# Mutating a nanobody against an Actinomadura lipoyl domain

A histidine, the only one in the target sequence, sits in a loop at the binding site, which also includes leucines, valines, prolines and several glutamates. The target is a lipoyl domain-containing protein from Actinomadura, and the sequence may represent just one domain of it.

Target sequence: MESALVPLVVPQLGTAMDEVAVSRWLVQVGDAVRRGDPVVEIEAAKATSELEAPVDGVVTAIHVAEDAEIEVGQLLAEFEDRS

Starting nanobody (VHH): QVQLQESGGGLVQAGGSLRLSCAASGNTSSINIMGWYRQAPGKERELVASIASGGATTYADSVKGRFTISRDNAKNTVYLQMNSLKPEDTAVYYCAALRLRSDDNPLLGFVGYVYWGQGTQVTVSS

Predicted starting complex, target first:
Amino acid sequence: MESALVPLVVPQLGTAMDEVAVSRWLVQVGDAVRRGDPVVEIEAAKATSELEAPVDGVVTAIHVAEDAEIEVGQLLAEFEDRS
Amino acid sequence: QVQLQESGGGLVQAGGSLRLSCAASGNTSSINIMGWYRQAPGKERELVASIASGGATTYADSVKGRFTISRDNAKNTVYLQMNSLKPEDTAVYYCAALRLRSDDNPLLGFVGYVYWGQGTQVTVSS
Repeated sequence: MESALVPLVVPQLGTAMDEVAVSRWLVQVGDAVRRGDPVVEIEAAKATSELEAPVDGVVTAIHVAEDAEIEVGQLLAEFEDRS
Repeated sequence: QVQLQESGGGLVQAGGSLRLSCAASGNTSSINIMGWYRQAPGKERELVASIASGGATTYADSVKGRFTISRDNAKNTVYLQMNSLKPEDTAVYYCAALRLRSDDNPLLGFVGYVYWGQGTQVTVSS
């Protein structure tokens, strides 16, 4: 019944995911987003990727600071689905 | 279907400790993250702590240094050690298990479902 929460986790972007970090957040808690909007920039394996909002909704939590080292599968943020 | 069974809640004096347990059963093969959320009356449910199958943890700022999450992957069980409890920690604590699946577009993150336990009351008296 309660399934409005949508997690954003660190994806596997390549075969070597050592030393992955949040570069910067592009949103803050309370921001409205559309599915596909860039929300966080991560650095992995000499590359920068922007993770995108998984739903139309609102950013409800950000759990990891900029520059923090992160791992594949780690929970980064949460959204409320407003679609 | 996944079933979550919480235990360990109760009434405790401020400064005290409690240890919560949550065992997952059923179709658990794709559960990648387990954790604890809490909800005080009139407030939104908020993350307390989560732990990935690989051991990566996330804590709410309000509990860092006081709470420790741990996981037994073989038993699909997660534990929350709560020390130095404060009245502000009073809430119903819900175990959560996040089933994550790959998306065709990895930049959208994993599409997933959250399974919830029934909750266990933690009351911290002053």

Residues are numbered sequentially along each chain, not by an antibody scheme. All structures, and every gain, loss or tie described here, were computed rather than measured.

In the starting model, the nanobody's CDR2 lay against target His63, Glu71, Gln74 and Leu75. CDR1 met target Val9, while CDR3 reached from target Pro7 and Leu13 to Arg35 and Glu52. Framework residues also took part, including Tyr37, which hydrogen-bonded to target Glu78. Each design carried one new mutation in the nanobody and was compared with the template, the best design up to that point.

## Leu107→Tyr

In simulations of the complex, the Leu107→Tyr variant bound about as favorably as the template, which was kept. In CDR3, Leu107 had rested against target Glu52 and shared a backbone-to-backbone hydrogen bond with it. The tyrosine variant could not be placed reliably on the target, so its contacts are unknown and the tie deserves caution.

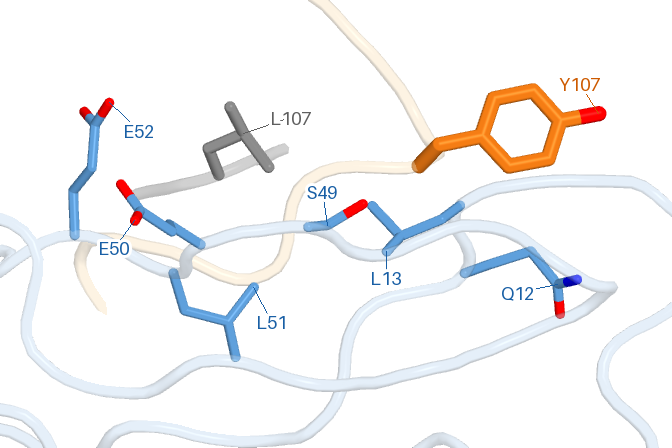
Leu107→Tyr laid onto the earlier design's pose near target Leu13 and Glu52, with the old side chain gray, the new one orange and target residues blue. Only one of the repeated predictions is pictured each time, with dashes for its possible hydrogen bonds; a bond that most other predictions lack is treated as absent in the text.

## Phe110→Thr

The binder bearing Phe110→Thr was predicted to perform like the template and was not adopted. The CDR3 phenylalanine had covered target Val9 and Pro11, whereas threonine only grazed Val9. Losing so much nonpolar contact at no evident cost suggests that the ring contributed little overall.

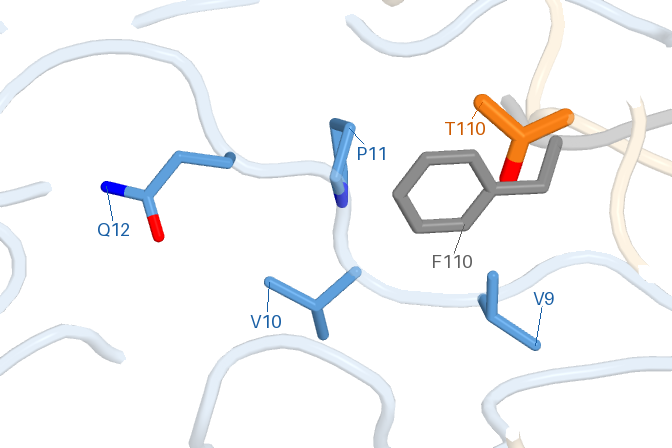
Phe110→Thr beside target Val9 and Pro11.

## Ile33→Leu

The Ile33→Leu variant was predicted to bind the target better, and it became the template. In CDR1, isoleucine had leaned on target Val9. Leucine made only light contact with target Val9, Gly73 and Leu75, and nanobody Leu107 no longer rested against target Glu52. These contacts do not readily explain the gain. Leucine branches one carbon farther from the backbone, which may have suited the space better.

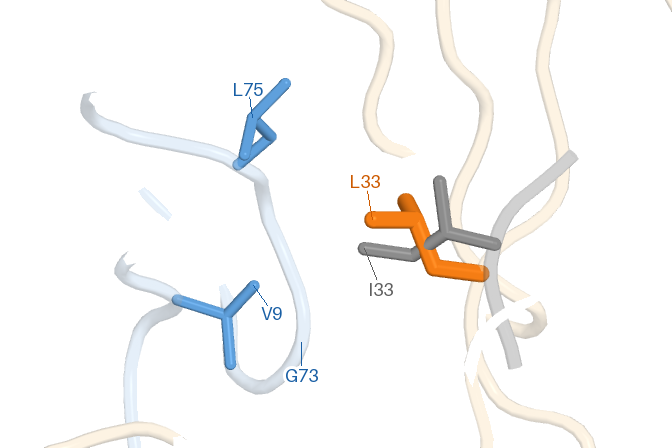
Ile33→Leu among target Val9, Gly73 and Leu75.

## Leu98→Phe

For the Leu98→Phe variant, predicted affinity improved greatly, and the mutation was carried forward. This CDR3 leucine had contacted target Pro7, while phenylalanine spanned both Pro7 and Leu5. A broad aromatic face is a plausible match for the exposed leucine and proline of this target strand.

Other CDR3 contacts appeared too. Leu100 met target Pro7, Asp103 formed a salt bridge with target Arg35, and Leu107 reached target Leu13. The ring may therefore have helped seat the whole loop.

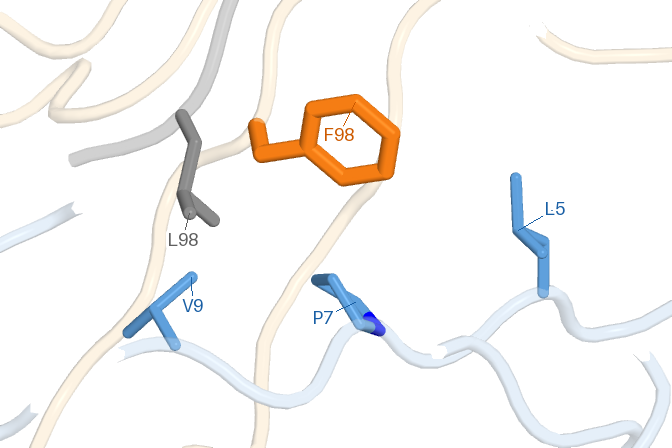
Leu98→Phe beside target Leu5, Pro7 and Val9.

## Thr58→Met

With Thr58→Met, the modelled interface bound far worse, and the template stood. In CDR2, Thr58 had lain against target His63 and hydrogen-bonded to the backbone of target Leu75. Methionine contacted target His63, Val64 and Gln74, but that bond was gone.

The backbone hydrogen bond from nanobody Thr57 to target Gln74 also disappeared, as did the contacts of Leu100 with target Pro7 and Leu107 with target Leu13. A longer nonpolar side chain apparently could not compensate for the missing hydroxyl.

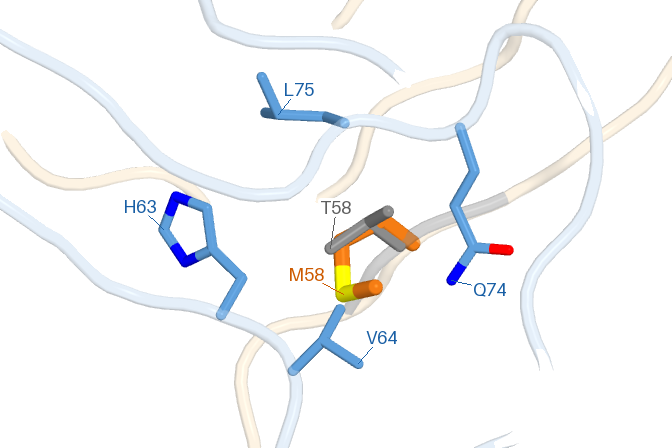
Thr58→Met near target His63, Val64, Gln74 and Leu75.

## Thr58→Ile

In simulations, the Thr58→Ile variant bound much less favorably than the template and was set aside. Isoleucine branches like threonine, and it fitted against target His63, Gln74 and Leu75, but its side chain cannot hydrogen-bond.

Nanobody Ala56 gained a backbone hydrogen bond to target Glu71. However, Thr57 lost its bond to target Gln74, Ala52 left target Gly73, and Leu100 left target Pro7. Branching alone did not seem enough to hold CDR2 in place.

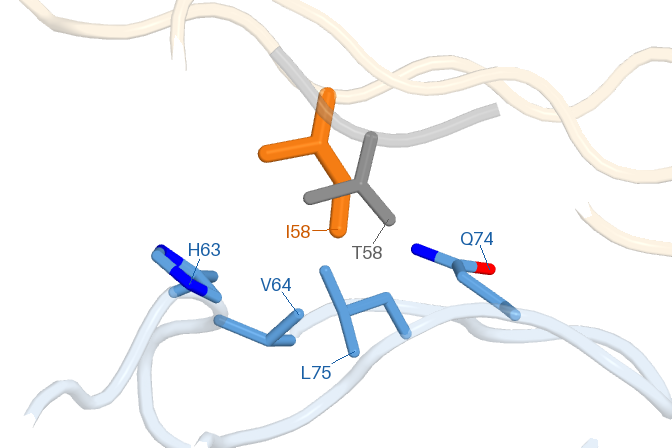
Thr58→Ile near target His63, Gln74 and Leu75.

## Thr58→Ala

The binder bearing Thr58→Ala was predicted to underperform the template by a wide margin, so threonine stayed. Alanine gave up both the hydrogen bond and the contact with target His63, and merely brushed target Leu75. Nanobody Thr57, Leu100 and Leu107 lost the same contacts as with methionine.

Long, branched and small replacements had now all fared poorly. Their shared lack of a hydroxyl points to the bond with the target backbone as the likely reason.

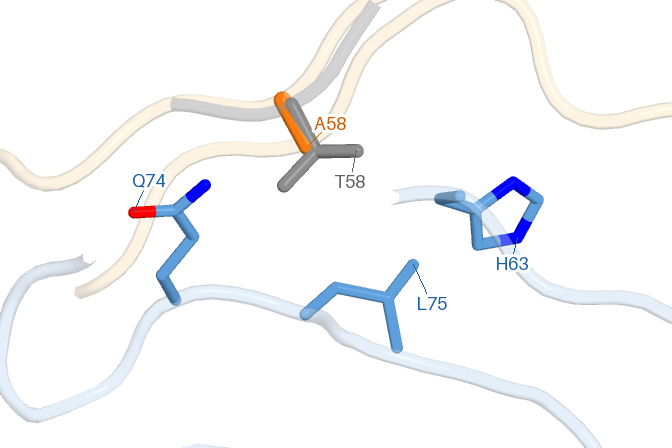
Thr58→Ala near target His63, Gln74 and Leu75.

## Thr57→Asp

The Thr57→Asp variant was expected to bind the target worse, and it was not kept. The backbone of this CDR2 threonine had hydrogen-bonded to target Gln74, which aspartate only skimmed. A new contact between framework Trp116 and target Met1 did not make up the difference. Because the lost bond came from the main chain, the side chain probably acted indirectly, perhaps by changing the loop's preferred shape.

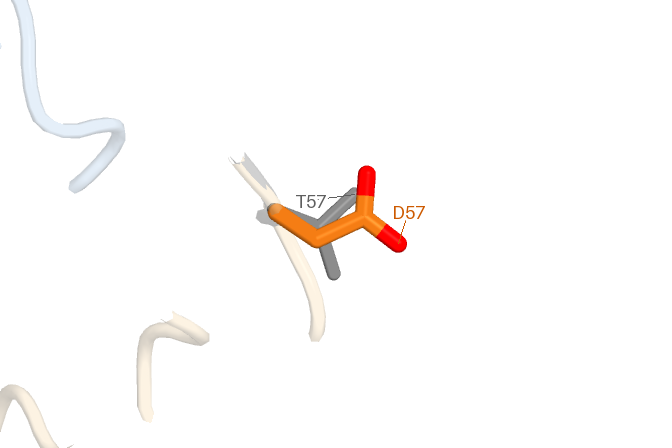
Thr57→Asp, with no target residue close enough to be drawn.

## Leu33→Tyr

For the Leu33→Tyr variant, computed affinity declined steeply, leaving the template unchanged. By this stage, Leu33 in CDR1 was nestled against target Pro7 and Leu75. No dependable binding arrangement emerged for tyrosine. Its large ring and polar tip may have been too much for this nonpolar space, though there were no reliable contacts to confirm that.

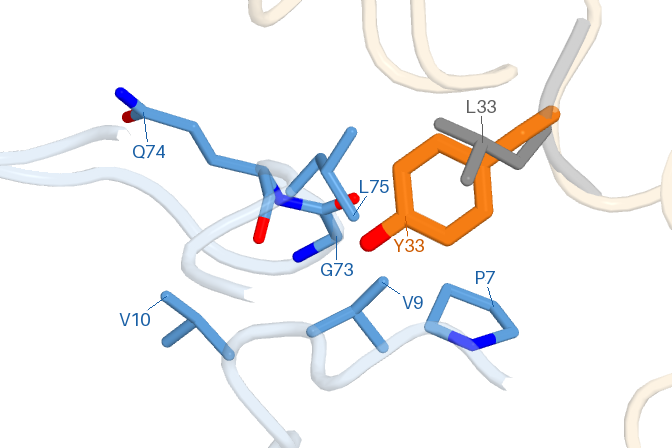
Leu33→Tyr laid onto the earlier design's pose near target Pro7, Val9, Gly73 and Leu75.

## Phe98→Gly

With Phe98→Gly, the interface was predicted to bind far worse, and phenylalanine was retained. Glycine removed the CDR3 side chain that had covered target Leu5 and Pro7, and the variant's position on the target was uncertain. The order of phenylalanine over leucine and glycine is consistent with a need for nonpolar bulk here, although glycine may also have loosened the loop.

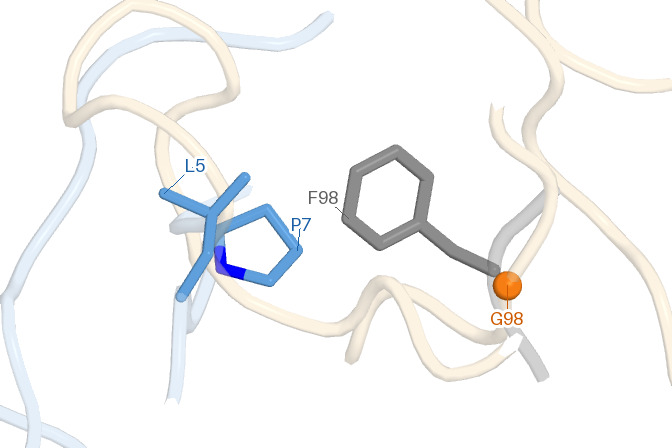
Phe98→Gly laid onto the earlier design's pose beside target Leu5 and Pro7.

## Leu33→Ser

In simulations, the Leu33→Ser variant bound far less favorably than the template and was discarded. Serine exchanged leucine's contacts with target Pro7 and Leu75 for a hydrogen bond to the backbone of target Gly73. Nanobody Val114 picked up target Pro7, but Leu100 lost it, Phe98 lost target Leu5, and Thr57 lost its bond to target Gln74.

Taken with isoleucine and tyrosine, this suggests that the CDR1 position called for a medium-sized aliphatic side chain of a particular shape.

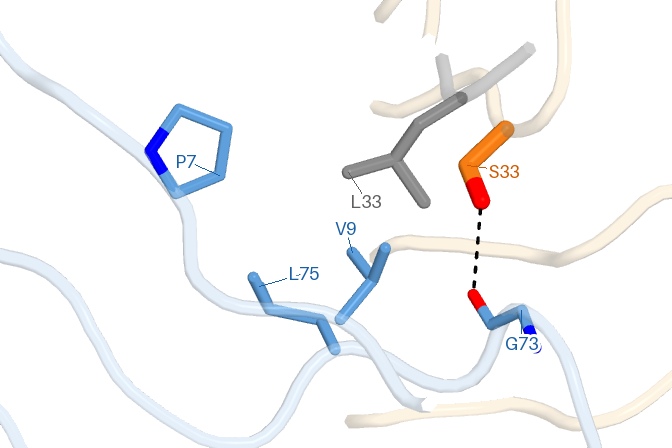
Leu33→Ser among target Pro7, Val9, Gly73 and Leu75.

## Ala56→Gly

The binder bearing Ala56→Gly underperformed the template in the calculations, so alanine remained. This CDR2 residue had fitted against target Glu71 and Gln74. Glycine lost that fit and made a backbone hydrogen bond to Glu71 instead. The methyl group was apparently worth more than the new bond, whether by filling space or by restraining the loop.

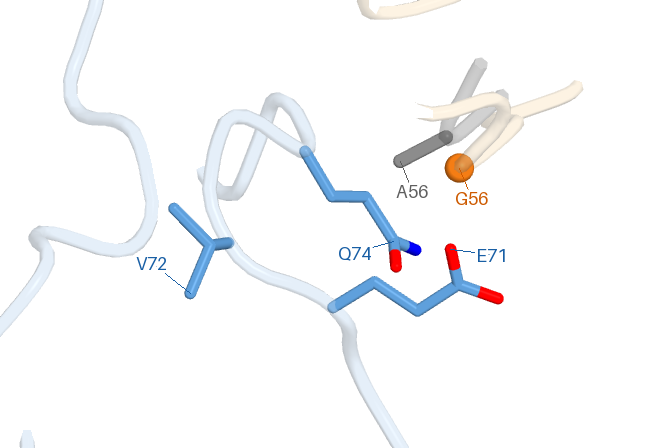
Ala56→Gly near target Glu71, Val72 and Gln74.

## Phe110→Gln

The Phe110→Gln variant was predicted to bind the target better, and it became the new template. The CDR3 phenylalanine had by now been resting only on target Val9. Glutamine made glancing contacts with target Val6, Pro7, Val9 and Pro54, which offer no clear explanation.

Like the earlier threonine, it suggested that the ring was dispensable. Threonine had only tied, however, and on a different template, so polarity alone cannot be credited with the gain.

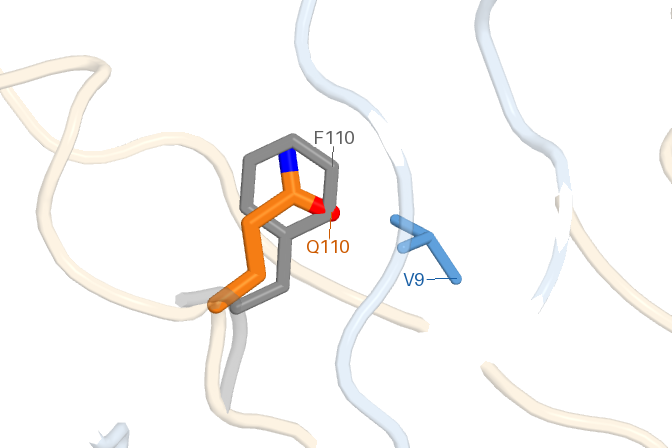
Phe110→Gln beside target Val9.

## Ser50→His

For the Ser50→His variant, predicted affinity fell sharply, and the mutation was dropped. Ser50 in CDR2 had sat against target Leu75, as did nanobody Leu33 and Leu47. The histidine variant yielded no trustworthy model of the complex. Crowding by the imidazole ring is a reasonable inference, but could not be checked against contacts.

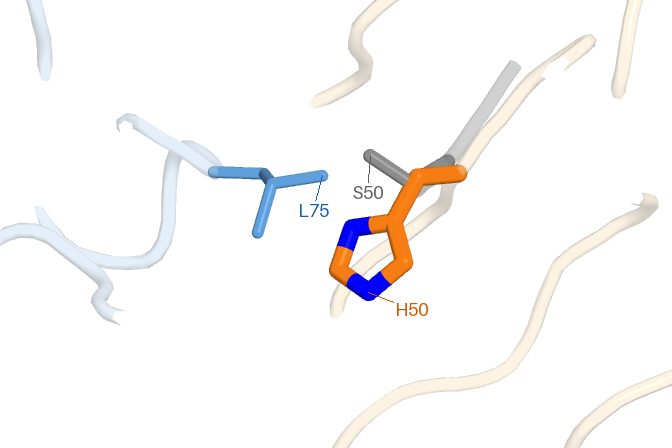
Ser50→His beside target Leu75.

## Ser50→Ala

With Ser50→Ala, the modelled interface bound essentially no differently, and serine was left in place. Alanine preserved the contact with target Leu75. Set beside histidine, this implies that small size mattered at this CDR2 position, while the hydroxyl, unlike that of Thr58, was expendable.

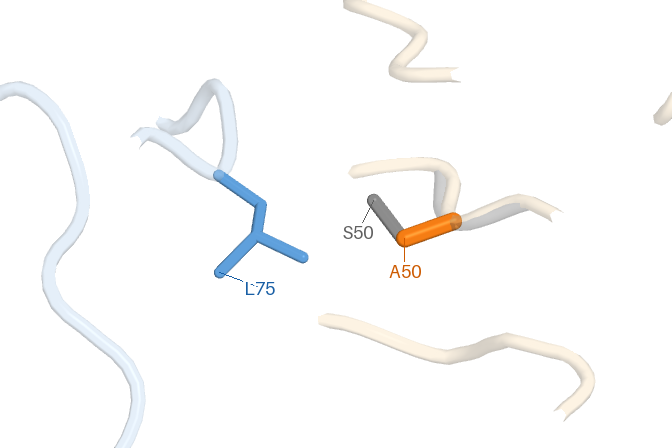
Ser50→Ala beside target Leu75.

## Leu107→Arg

In simulations, the Leu107→Arg variant bound about as favorably as the template, which was retained. Arginine lost the CDR3 leucine's contact with target Leu13 but kept the backbone-to-backbone hydrogen bond with target Glu52. It formed no salt bridge with that glutamate. Together with the less certain tyrosine result, this suggests that the position worked mainly through its backbone.

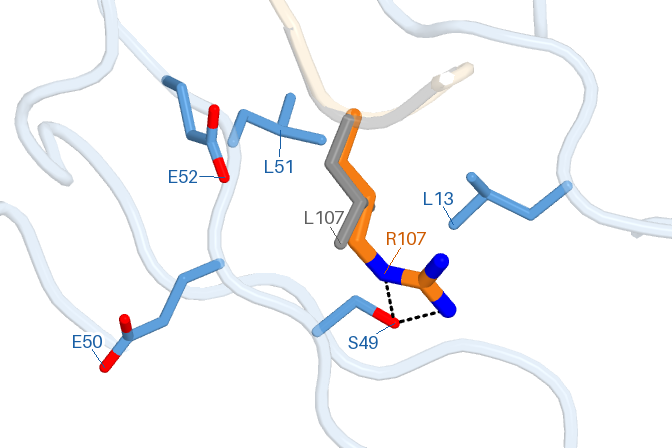
Leu107→Arg near target Leu13, Glu50 and Glu52.

## The resulting nanobody

The best design combined Ile33→Leu, Leu98→Phe and Phe110→Gln. It was predicted to bind far better than the starting nanobody, and its interface was modelled with confidence.

Final sequence: QVQLQESGGGLVQAGGSLRLSCAASGNTSSINLMGWYRQAPGKERELVASIASGGATTYADSVKGRFTISRDNAKNTVYLQMNSLKPEDTAVYYCAAFRLRSDDNPLLGQVGYVYWGQGTQVTVSS

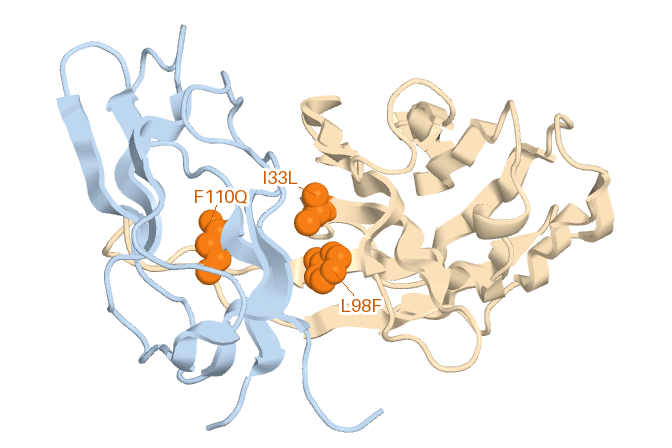
The whole final complex, with the target pale blue, the binder pale orange and the side chains that differ from the start shown as orange spheres.

## What this target wants from a binder

The predictions favor nonpolar coverage of target Leu5, Pro7 and Leu75. Binder position 98 did best with an aromatic ring across Leu5 and Pro7, and position 33 with leucine against Pro7 and Leu75. In CDR2, they favor Thr58, with its hydrogen bond to the backbone of target Leu75, along with Thr57, Ala56 and a small serine or alanine at position 50.

CDR3 appeared more tolerant at positions 107 and 110. Glutamine was preferred at 110, and the backbone bond from 107 to target Glu52 seemed to matter more than the side chain. The final model also included a salt bridge from binder Asp103 to target Arg35 and a hydrogen bond from binder Tyr37 to target Glu78, though neither residue was mutated.

The predictions argue against nonpolar replacements for Thr58, aspartate at 57, glycine at 56 or 98, histidine at 50, and tyrosine or serine at 33. At positions 33 and 56, a new hydrogen bond did not repay the loss of a well-fitted nonpolar side chain.